User: The target is a DUF3592 domain-containing protein from Pseudomonadota.
Target sequence: MNISWVELAFGAMVIIAQGLSFWFIYWLFKKLRKPKPAAAAYAPGTGLDGKAIPVLATFIGLRRVPWVALATNSLNPVFRLDGQQMIYRVLRQKQRLLRDVSRVDMRTAYGTFNLIFEFADSPFTFIVNLGSASRMAYVLSLLPPGIALSERAQAVRMPAAL
Starting minibinder, the first template: DEKRARRRKLKAMLRKLRRAAKSGKLKEARAAIDSINEFLENGDDNDEEMQKLLDEYEDALEDFAKLVERALSRSRSRSRRRRRSR

In silico complex, binder last:
């Protein structure tokens, strides 16, 4: 029974590489599957002065560098759509007209479901992690029909009234 | 009180960010931003004086945005030159 030393070493390397791959995938799923607490007042469309949207986190980003978040809020984020305006908080609570939004994009990665609001008069973006694809589609359906959507965002929009 | 101590700590972190941004030290400025974000996540800050500090932080982020824009412009120029010279 002679097994080549090279064959044994090669087989061991393959097994170790597979084990590390499975461990990394398991670790990644474990990290991504941990839910963050939702806002206490969960119920889209229940407020008289607007629709409070449950969100996991809000961010300030840069339009020119979309992969970088300059500010983060996962403790007490705010996102509300109130007719033709949006109310949100990353650092301070802000109110902007939805007509001032120059583009809405979306990005999903590793359990995050982000909408990205761009404003023509600012280098900053507002980014919100909605926590699910269905919540993201719902928010997109609440936006005015004339708002500029990226191709990705158009494909995901759930109509509030078809 | 505890709110005053928290505001003083944020002020110190803002000074660190502004110094790094003024010196053009992008990596240090980013590290200061990450520290401030973690600090803000550890407390609920509703007082008016803290809100004024958050305005100052937004101003510092504008300065950082200019720094990033300048670095991106330099990187594109260097990449074109290196590609030509191969």
């Amino acid at each position: 029974m002679n097994i080549s030393w090279v064959e044994l070493a090669f087989g061991a390397m393959v097994i170790i590489a597979q084990g590390l791959s499975f461990w990394f995938i398991y670790w990644l799923f474990k990290k991504l599957r941990k839910p963050k607490p939702a806002a206490a007042a969960y119920a889209p469309g229940t407020g008289l002065d607007g629709k409070a949207i449950p969100v996991l986190a809000t961010f300030i980003g840069l339009r020119r560098v979309p992969w970088v978040a300059l500010a983060t809020n996962s403790l007490n984020p705010v996102f509300r759509l109130d007719g033709q305006q949006m109310i949100y908080r990353v650092l301070r609570q802000k109110q902007r007209l939805l007509r001032d939004v120059s583009r809405v994009d979306m990005r999903t990665a590793y359990g995050t479901f982000n909408l990205i609001f761009e404003f023509a008069d600012s280098p900053f973006t507002f980014i919100v992690n909605l926590g699910s694809a269905s919540r993201m589609a719902y928010v997109l359906s609440l936006l005015p029909p004339g708002i500029a959507l990226s191709e990705r965002a158009q494909a995901v929009r759930m109509p509030a009234a078809l | 009180d505890e709110k005053r101590a928290r505001r003083r700590k944020l002020k110190a972190m803002l000074r660190k960010l502004r110094r790094a941004a003024k010196s053009g030290k992008l990596k240090e400025a980013r590290a200061a931003i990450d520290s401030i974000n973690e600090f803000l996540e550890n407390g609920d800050d509703n007082d008016e004086e803290m809100q004024k500090l958050l305005d100052e932080y937004e101003d510092a982020l504008e300065d950082f945005a200019k720094l990033v824009e300048r670095a991106l412009s330099r990187s594109r120029s260097r990449s074109r030159r290196r590609r030509r010279s191969r």
Structures and binding effects here all come from computation, not measurement, and may be mistaken.
The first mutant is R30→K + N37→Y + L40→I on helix 2, plus Y57→D on helix 3. What do those residues do beforehand, and what happens?

Advisor: In the template, N37 hydrogen-bonds to the backbone of the target's L70 and rests against A71. Y57 also hydrogen-bonds to the L70 backbone and packs against L91. R30 lightly touches the target's V68 and A69, and L40 lightly touches L75 and L91. The combination is computed to be strongly unfavorable, so the template stays. The binder can no longer be placed with confidence, which leaves no new contacts to read. One likely factor is that Y57→D swaps an aromatic ring beside L91 for a small charged group, but the four mutations aren't separated.

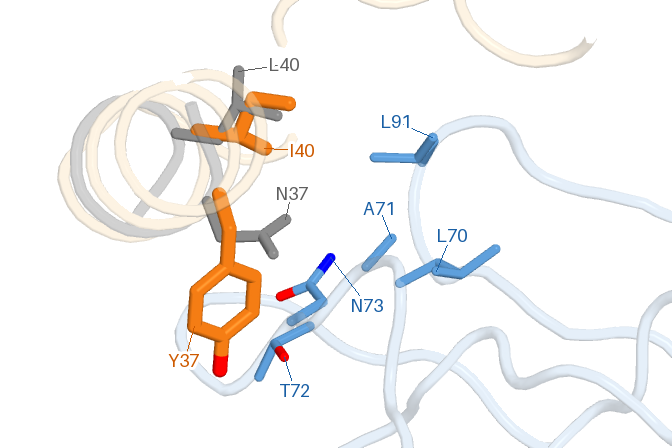
N37→Y and L40→I laid onto the earlier design's pose, near target residues L70, A71, T72, N73 and L91; old side chains are gray, new ones orange and the target's residues blue. Each close-up shows one of several predicted models, with close polar atoms joined by dashes; the text follows the consensus of the predictions, so the two can differ.

User: Next is R30→L + V68→I. R30 still grazes the target's V68 and A69, and the binder's own V68, on helix 3, packs on L62. Does more greasy surface help?

Advisor: The predicted effect is negative, and the template is kept. L30 now only brushes the target's V68, while I68 makes light contact with L62 and V65. These are small changes, and they don't clearly explain the drop. Losing arginine's positive charge may matter, but that is a guess.

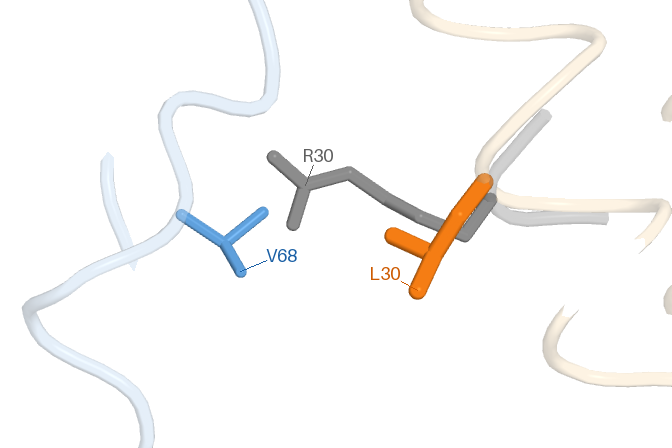
R30→L near the target's V68, with the old binder laid onto the new pose.

User: What about L40→V + L54→E? L40 has only light contacts with L75 and L91, but L54 on helix 3 packs against both L91 and R92.

Advisor: Predicted affinity decreases sharply, and the template is unchanged. Again the pose is too uncertain to give contacts for either new residue. The likelier culprit is glutamate, which puts a charge where a nonpolar side chain had covered L91, though L40→V came along with it.

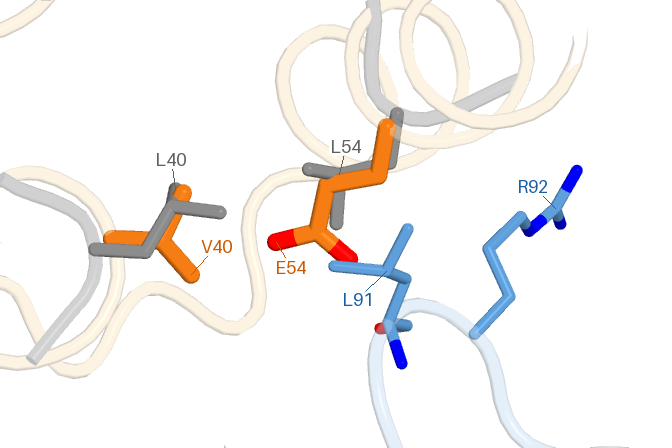
L54→E and L40→V laid onto the earlier design's pose, near target residues L91 and R92.

User: Then a gentler change at the same place: L54→V + E69→D. The second residue, E69, sits further along helix 3, where it packs on the target's R64 and forms a salt bridge with it.

Advisor: Gentler in chemistry, yet the modelled interface deteriorates badly, so this mutant isn't carried forward. V54 still packs on L91 but loses R92. D69 keeps the salt bridge with R64 without the packing. Both new side chains are shorter than the old ones, so reduced reach is a reasonable explanation, shared between them.

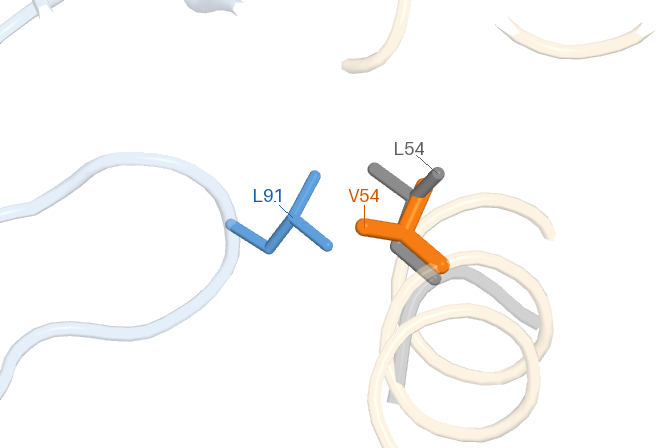
L54→V near the target's L91, with the old binder laid onto the new pose.

User: Now two helix 2 positions that face the target's strand: I33→S + N37→Q. I33 packs on L70, and N37 has its hydrogen bond to the L70 backbone and its contact with A71.

Advisor: This pair is computed to be unfavorable, and the template stays. S33 merely grazes L70. Q37 keeps its place against A71 but now hydrogen-bonds to the backbone of T72 instead of L70. The pose shifts as well, and the binder's L61 loses its packing on F124. Serine is small and polar, so it probably covers L70 less well than isoleucine did.

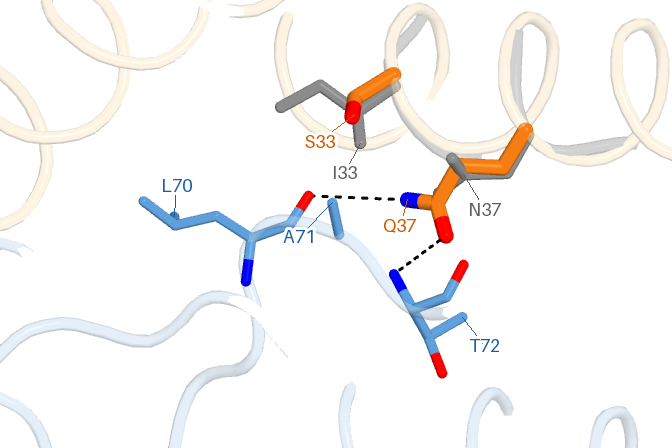
N37→Q and I33→S near target residues L70, A71 and T72, with the old binder laid onto the new pose.

User: Consider E41→N + E69→Y. At the end of helix 2's contact surface, E41 packs on N73 and S74 and hydrogen-bonds to S74, including its backbone. E69 has the salt bridge with R64. Doesn't this give up two negative charges?

Advisor: It does, and even so predicted affinity increases, making this mutant the new template. N41 hydrogen-bonds to the backbone of T72, S74 and L75, and to S74 itself. Y69 packs on L62, R64 and P123 and hydrogen-bonds to the backbone of R63 and P123. The pose shifts too. Tyrosine probably helps by pairing a broad ring with a polar hydroxyl, but the two mutations are never tested apart.

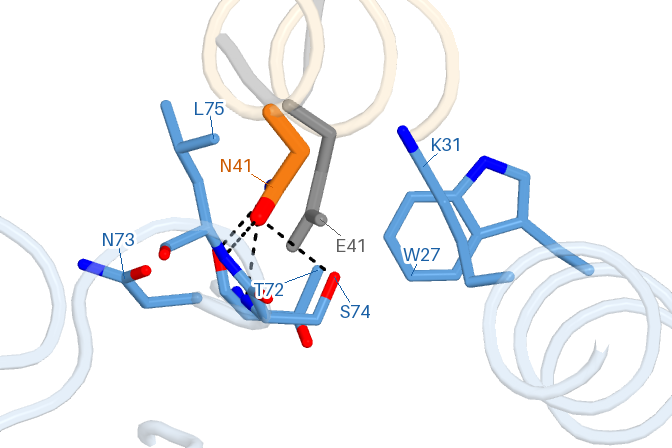
E41→N near target residues W27, K31, T72, N73, S74 and L75, with the old binder laid onto the new pose.

User: From that template, try R76→L + R84→Q, both late in helix 3. R76 places its positive charge near the target's R64, and R84 has no steady contact. Does removing the like charge pay off?

Advisor: Not detectably: the predicted effect is about neutral, and the template stays. Neither L76 nor Q84 holds a steady target contact. The pose moves, and the binder's D34 loses its packing on W23. The repulsion between R76 and R64 may be weak, perhaps because water screens it.

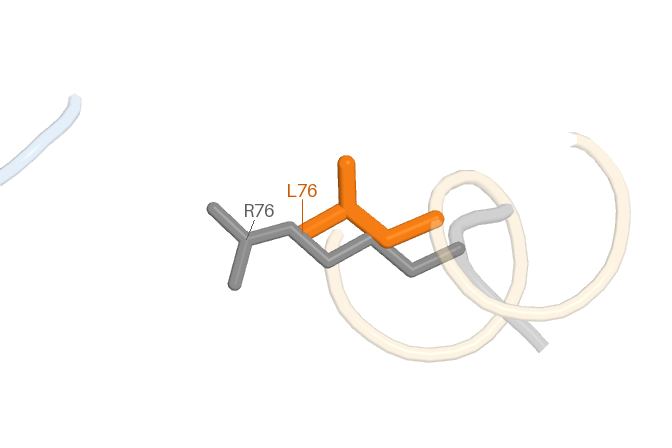
R76→L, with the old binder laid onto the new pose; no target residue is close enough to be drawn.

User: How about E38→S + E58→W? E38 only brushes the target's K31, whereas E58, on helix 3, packs on L91 and forms a salt bridge with K94.

Advisor: The modelled interface deteriorates, and the template is kept. S38 has no steady contact. W58 finds plenty to pack on, namely I60, K94 and F124, but the salt bridge is gone and the pose has shifted. Tryptophan's large surface apparently doesn't make up for the lost charge pairing with K94, if E58→W is the main cause.

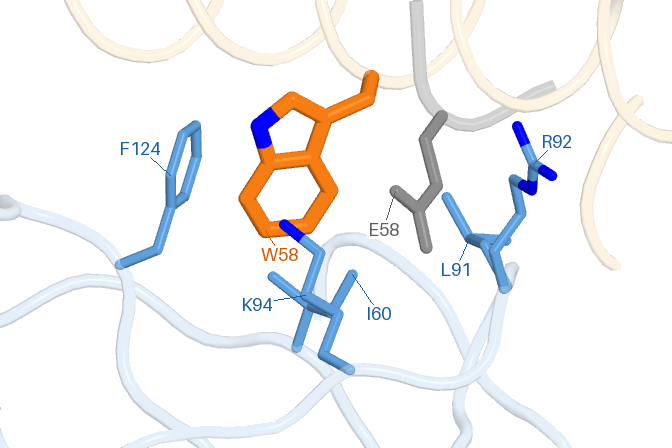
E58→W near target residues I60, L91, R92, K94 and F124.

User: Next, R30→I + E38→W. In this template R30 hydrogen-bonds to the backbone of the target's A69, and E38 still just touches K31.

Advisor: Predicted affinity barely moves, so the template remains. Neither I30 nor W38 settles into a steady contact, and the pose shifts. Since the R30 hydrogen bond disappears without a clear penalty, it may contribute little here, though the companion mutation could be masking a cost.

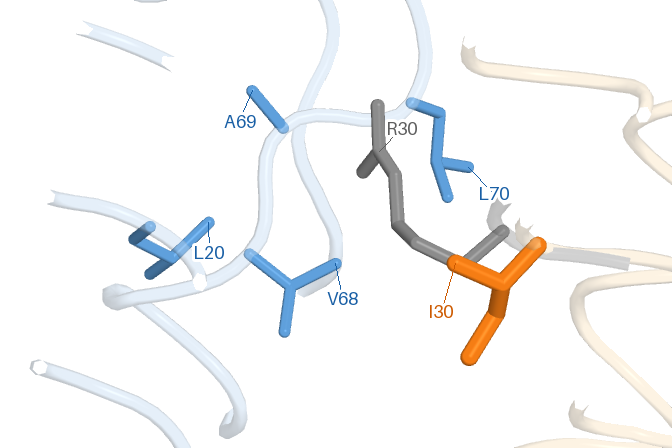
R30→I near target residues L20, V68, A69 and L70.

User: And F64→Y + L72→K? F64 packs on the target's L70 from helix 3, and L72 lightly touches M13 and R64.

Advisor: This one is computed to be close to neutral, and the template doesn't change. Y64 still packs on L70, and K72 has light contacts with R64, V65 and W67. In the shifted pose, Y69 gains packing on V65 while D34 loses W23. Tyrosine keeps the aromatic ring of phenylalanine, which probably explains why L70 stays covered.

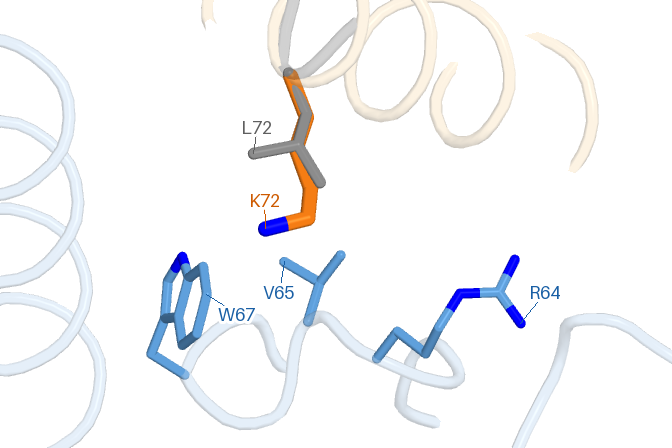
L72→K near target residues R64, V65 and W67, with the old binder laid onto the new pose.

User: Then E62→H + R86→N. E62 packs on the target's F124, while R86 lies in the tail beyond helix 3 without steady contact.

Advisor: Here the predicted effect is positive, and this mutant becomes the template. H62 still packs on F124, and N86 touches nothing steadily. With the pose shifted, the binder's D44 gains a hydrogen bond to N76, while D34 loses W23 and E58 loses its packing on L91. An aromatic histidine may suit F124 better than a charged glutamate does, though the mutant doesn't isolate that effect.

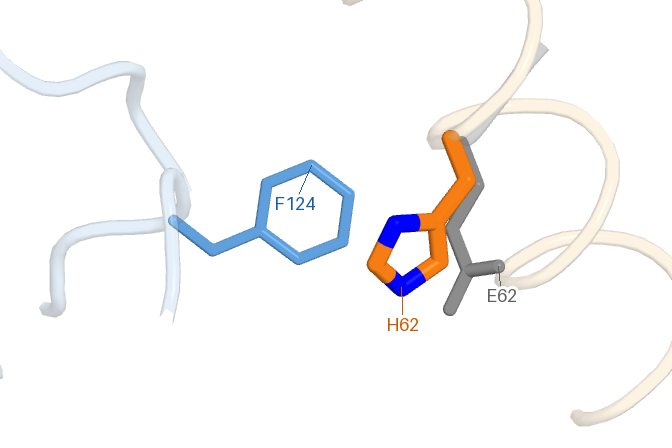
E62→H near the target's F124.

User: Could a larger side chain fill more space at position 65? The mutant is R30→K + A65→L. A65 packs on L62, and R30 hydrogen-bonds to the A69 backbone.

Advisor: It fills more space, but the mutant is computed to be strongly unfavorable, and the template stays. L65 packs on L62, P123 and F124, while K30 only grazes V68 and A69. The pose shifts, costing D44 its hydrogen bond to N76 and Q51 its hydrogen bond to R92. Leucine's extra bulk may push the helix away from a better fit, although R30→K changes at the same time.

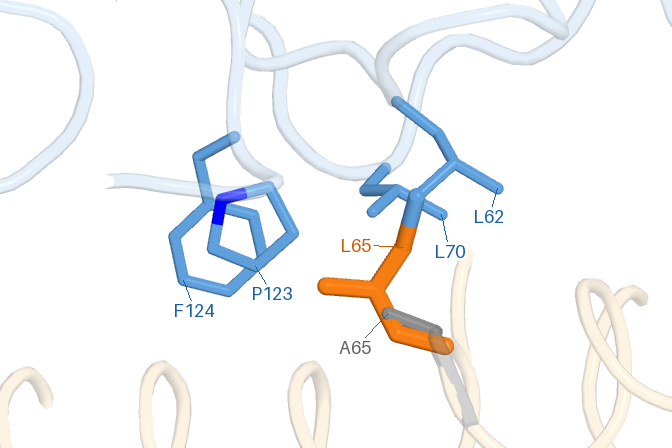
A65→L near target residues L62, L70, P123 and F124, with the old binder laid onto the new pose.

User: Now four together: I33→K + V68→I + R81→G + R84→F. I33 packs on the target's L70, and the binder's V68 packs on L62 and V65. The other two, far along helix 3, have no steady contact. Isn't lysine a risk against L70?

Advisor: The modelled interface improves, and the four mutations enter the template. K33 still packs on L70 and adds a hydrogen bond to the backbone of A69. I68 keeps L62 but not V65, and G81 and F84 remain without steady contact. The pose shift also costs hydrogen bonds from R30 to the A69 backbone, N37 to the T72 backbone and Y57 to the L70 backbone. Lysine's long carbon chain can lie against a nonpolar residue while its charged end finds a polar partner, which may be part of the gain.

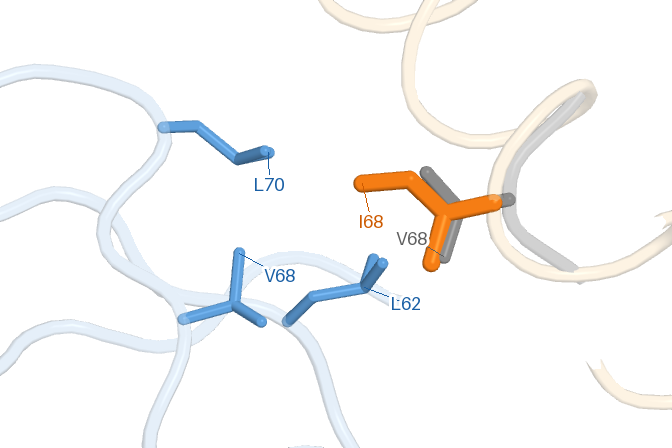
V68→I near target residues L62, V68 and L70, with the old binder laid onto the new pose.

User: L40→I comes back, this time with R78→L. L40 has its light contacts with L75 and L91, and R78 has no steady one.

Advisor: There is essentially no predicted change, so the template holds. I40 lightly touches T72, L75 and L91, and L78 stays clear of the target. Leucine and isoleucine are similar in size and equally nonpolar, which fits the flat result.

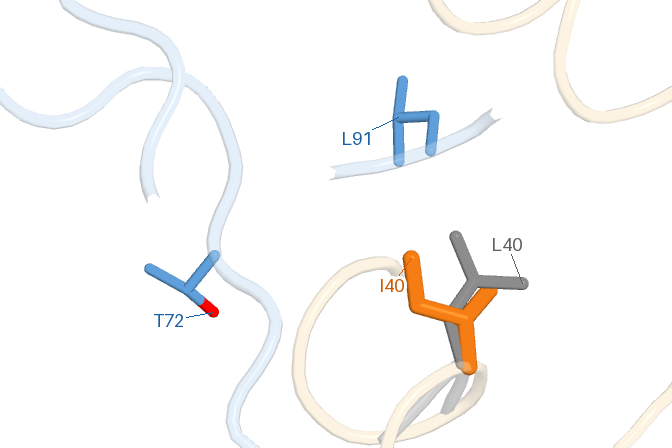
L40→I near target residues T72 and L91.

User: What of L72→D + S75→A on helix 3? L72 only brushes V65, and S75 has no steady contact.

Advisor: The prediction is again roughly level, and the template is kept. D72 makes a light contact with W67, and A75 makes none that lasts. Neither position seems to carry much of the interface, so even a change from nonpolar to charged goes almost unnoticed.

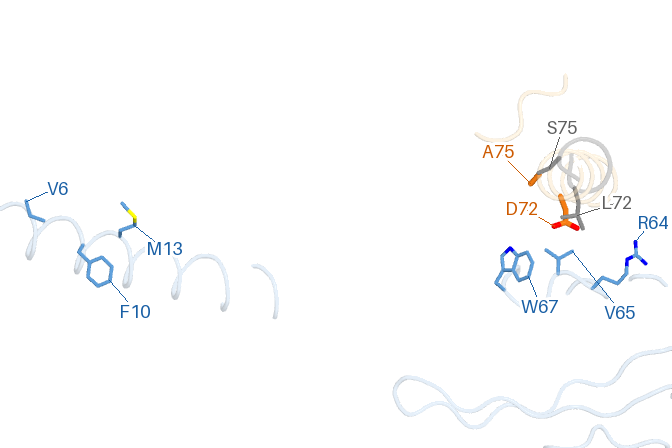
L72→D and S75→A near target residues V6, F10, M13, R64, V65 and W67.

User: Does F64 need its ring? The mutant is F64→L + S85→N. F64 packs on L70, and S85, in the tail, is free of steady contact.

Advisor: Seemingly not: predicted affinity is about unchanged, and the template stays. L64 still packs on L70, and N85 has no steady contact. Leucine is nonpolar and flexible enough to cover L70 without an aromatic ring.

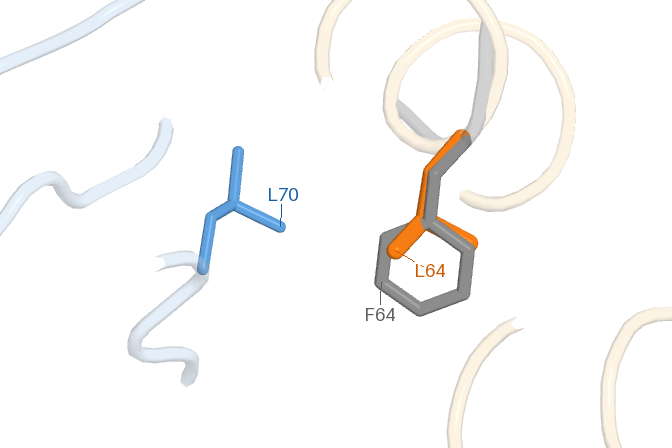
F64→L near the target's L70.

User: Try S73→D + R83→S. Neither residue has a steady contact, but R64 is in the neighborhood. Could a new charge catch it?

Advisor: It does catch it, yet the computed effect is neutral and the template is retained. D73 forms a salt bridge with R64, and S83 has no steady contact. A salt bridge at a watery edge may gain little, because both charges give up contact with water to form it.

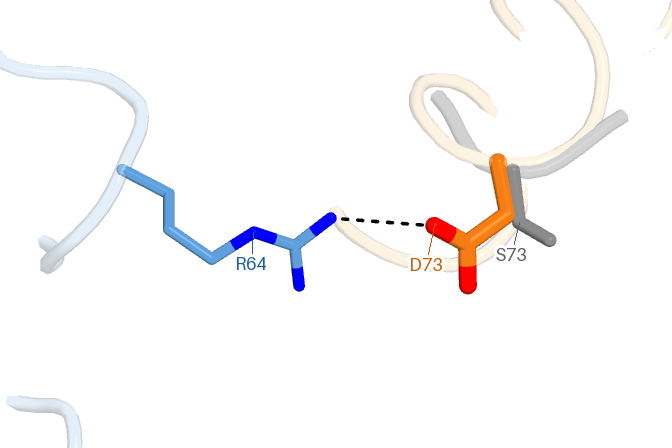
S73→D near the target's R64.

User: And F64→I + Y69→W? F64 packs on L70. Y69 packs on L62, R64 and P123 and hydrogen-bonds to the backbone of R63.

Advisor: This is computed to be unfavorable, so the template stands. I64 has no steady contact, and W69 packs only on L62. Tryptophan lacks tyrosine's hydroxyl, which may be why the hydrogen bond to R63 is lost, but the missing contact at position 64 could contribute as well.

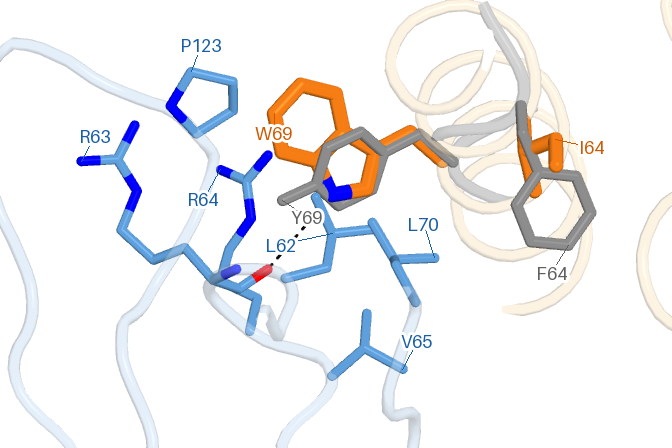
Y69→W and F64→I near target residues L62, R63, R64, V65, L70 and P123.

User: So which design is best overall, and what does it contain?

Advisor: The best is the template that came from the four-mutation step. Relative to the start it carries I33→K, E41→N, E62→H, V68→I, E69→Y, R81→G, R84→F and R86→N, and its predicted improvement over the start is large.
Final sequence: DEKRARRRKLKAMLRKLRRAAKSGKLKEARAAKDSINEFLNNGDDNDEEMQKLLDEYEDALHDFAKLIYRALSRSRSRSRGRRFSN

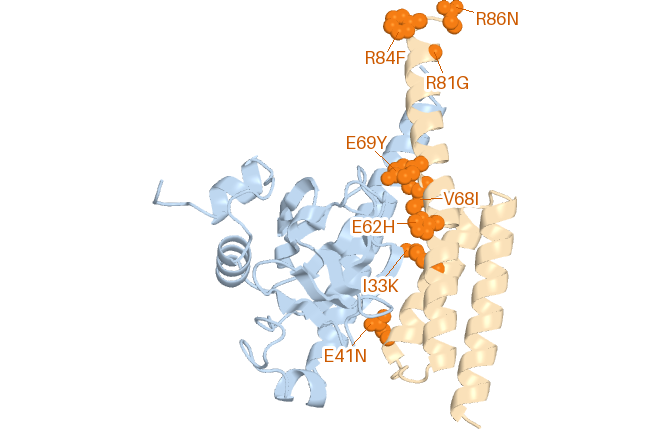
The whole final complex, with the target in pale blue, the binder in pale orange and the side chains that differ from the start as orange spheres.

User: What does this target want from a binder?

Advisor: The predictions favor two helices that cover nonpolar side chains while meeting the exposed backbone around L70 to L75. On helix 2, position 33 wants a long side chain that can lie on L70. Lysine also reaches the A69 backbone, whereas serine appears too short. Position 37 favors asparagine, since the mutants with tyrosine or glutamine both do worse, though never as single changes. Asparagine at 41 suits the polar stretch from T72 to L75.

On helix 3, L54 looks important against L91 and R92: both replacements, glutamate and valine, come with large predicted losses, each alongside another mutation. Around it, D55 pairs with R92 and E58 with K94, so acidic residues fit there. Further along, 62 favors an aromatic histidine by F124, and 65 is best kept small. Position 64 needs to cover L70, which phenylalanine, tyrosine and leucine all manage. Position 68 takes valine or isoleucine against L62, with isoleucine appearing in both a losing and a winning mutant. Position 69 favors tyrosine, which combines packing with a hydrogen bond to R63.

What to avoid is a charge in place of L54, bulk at 65, or trading the E58 salt bridge for aromatic surface. Positions 72, 73 and 75 and the far end of helix 3 look tolerant, so changes there are expected to matter less. Because most mutations were tested in company, these are preferences to test, not settled rules.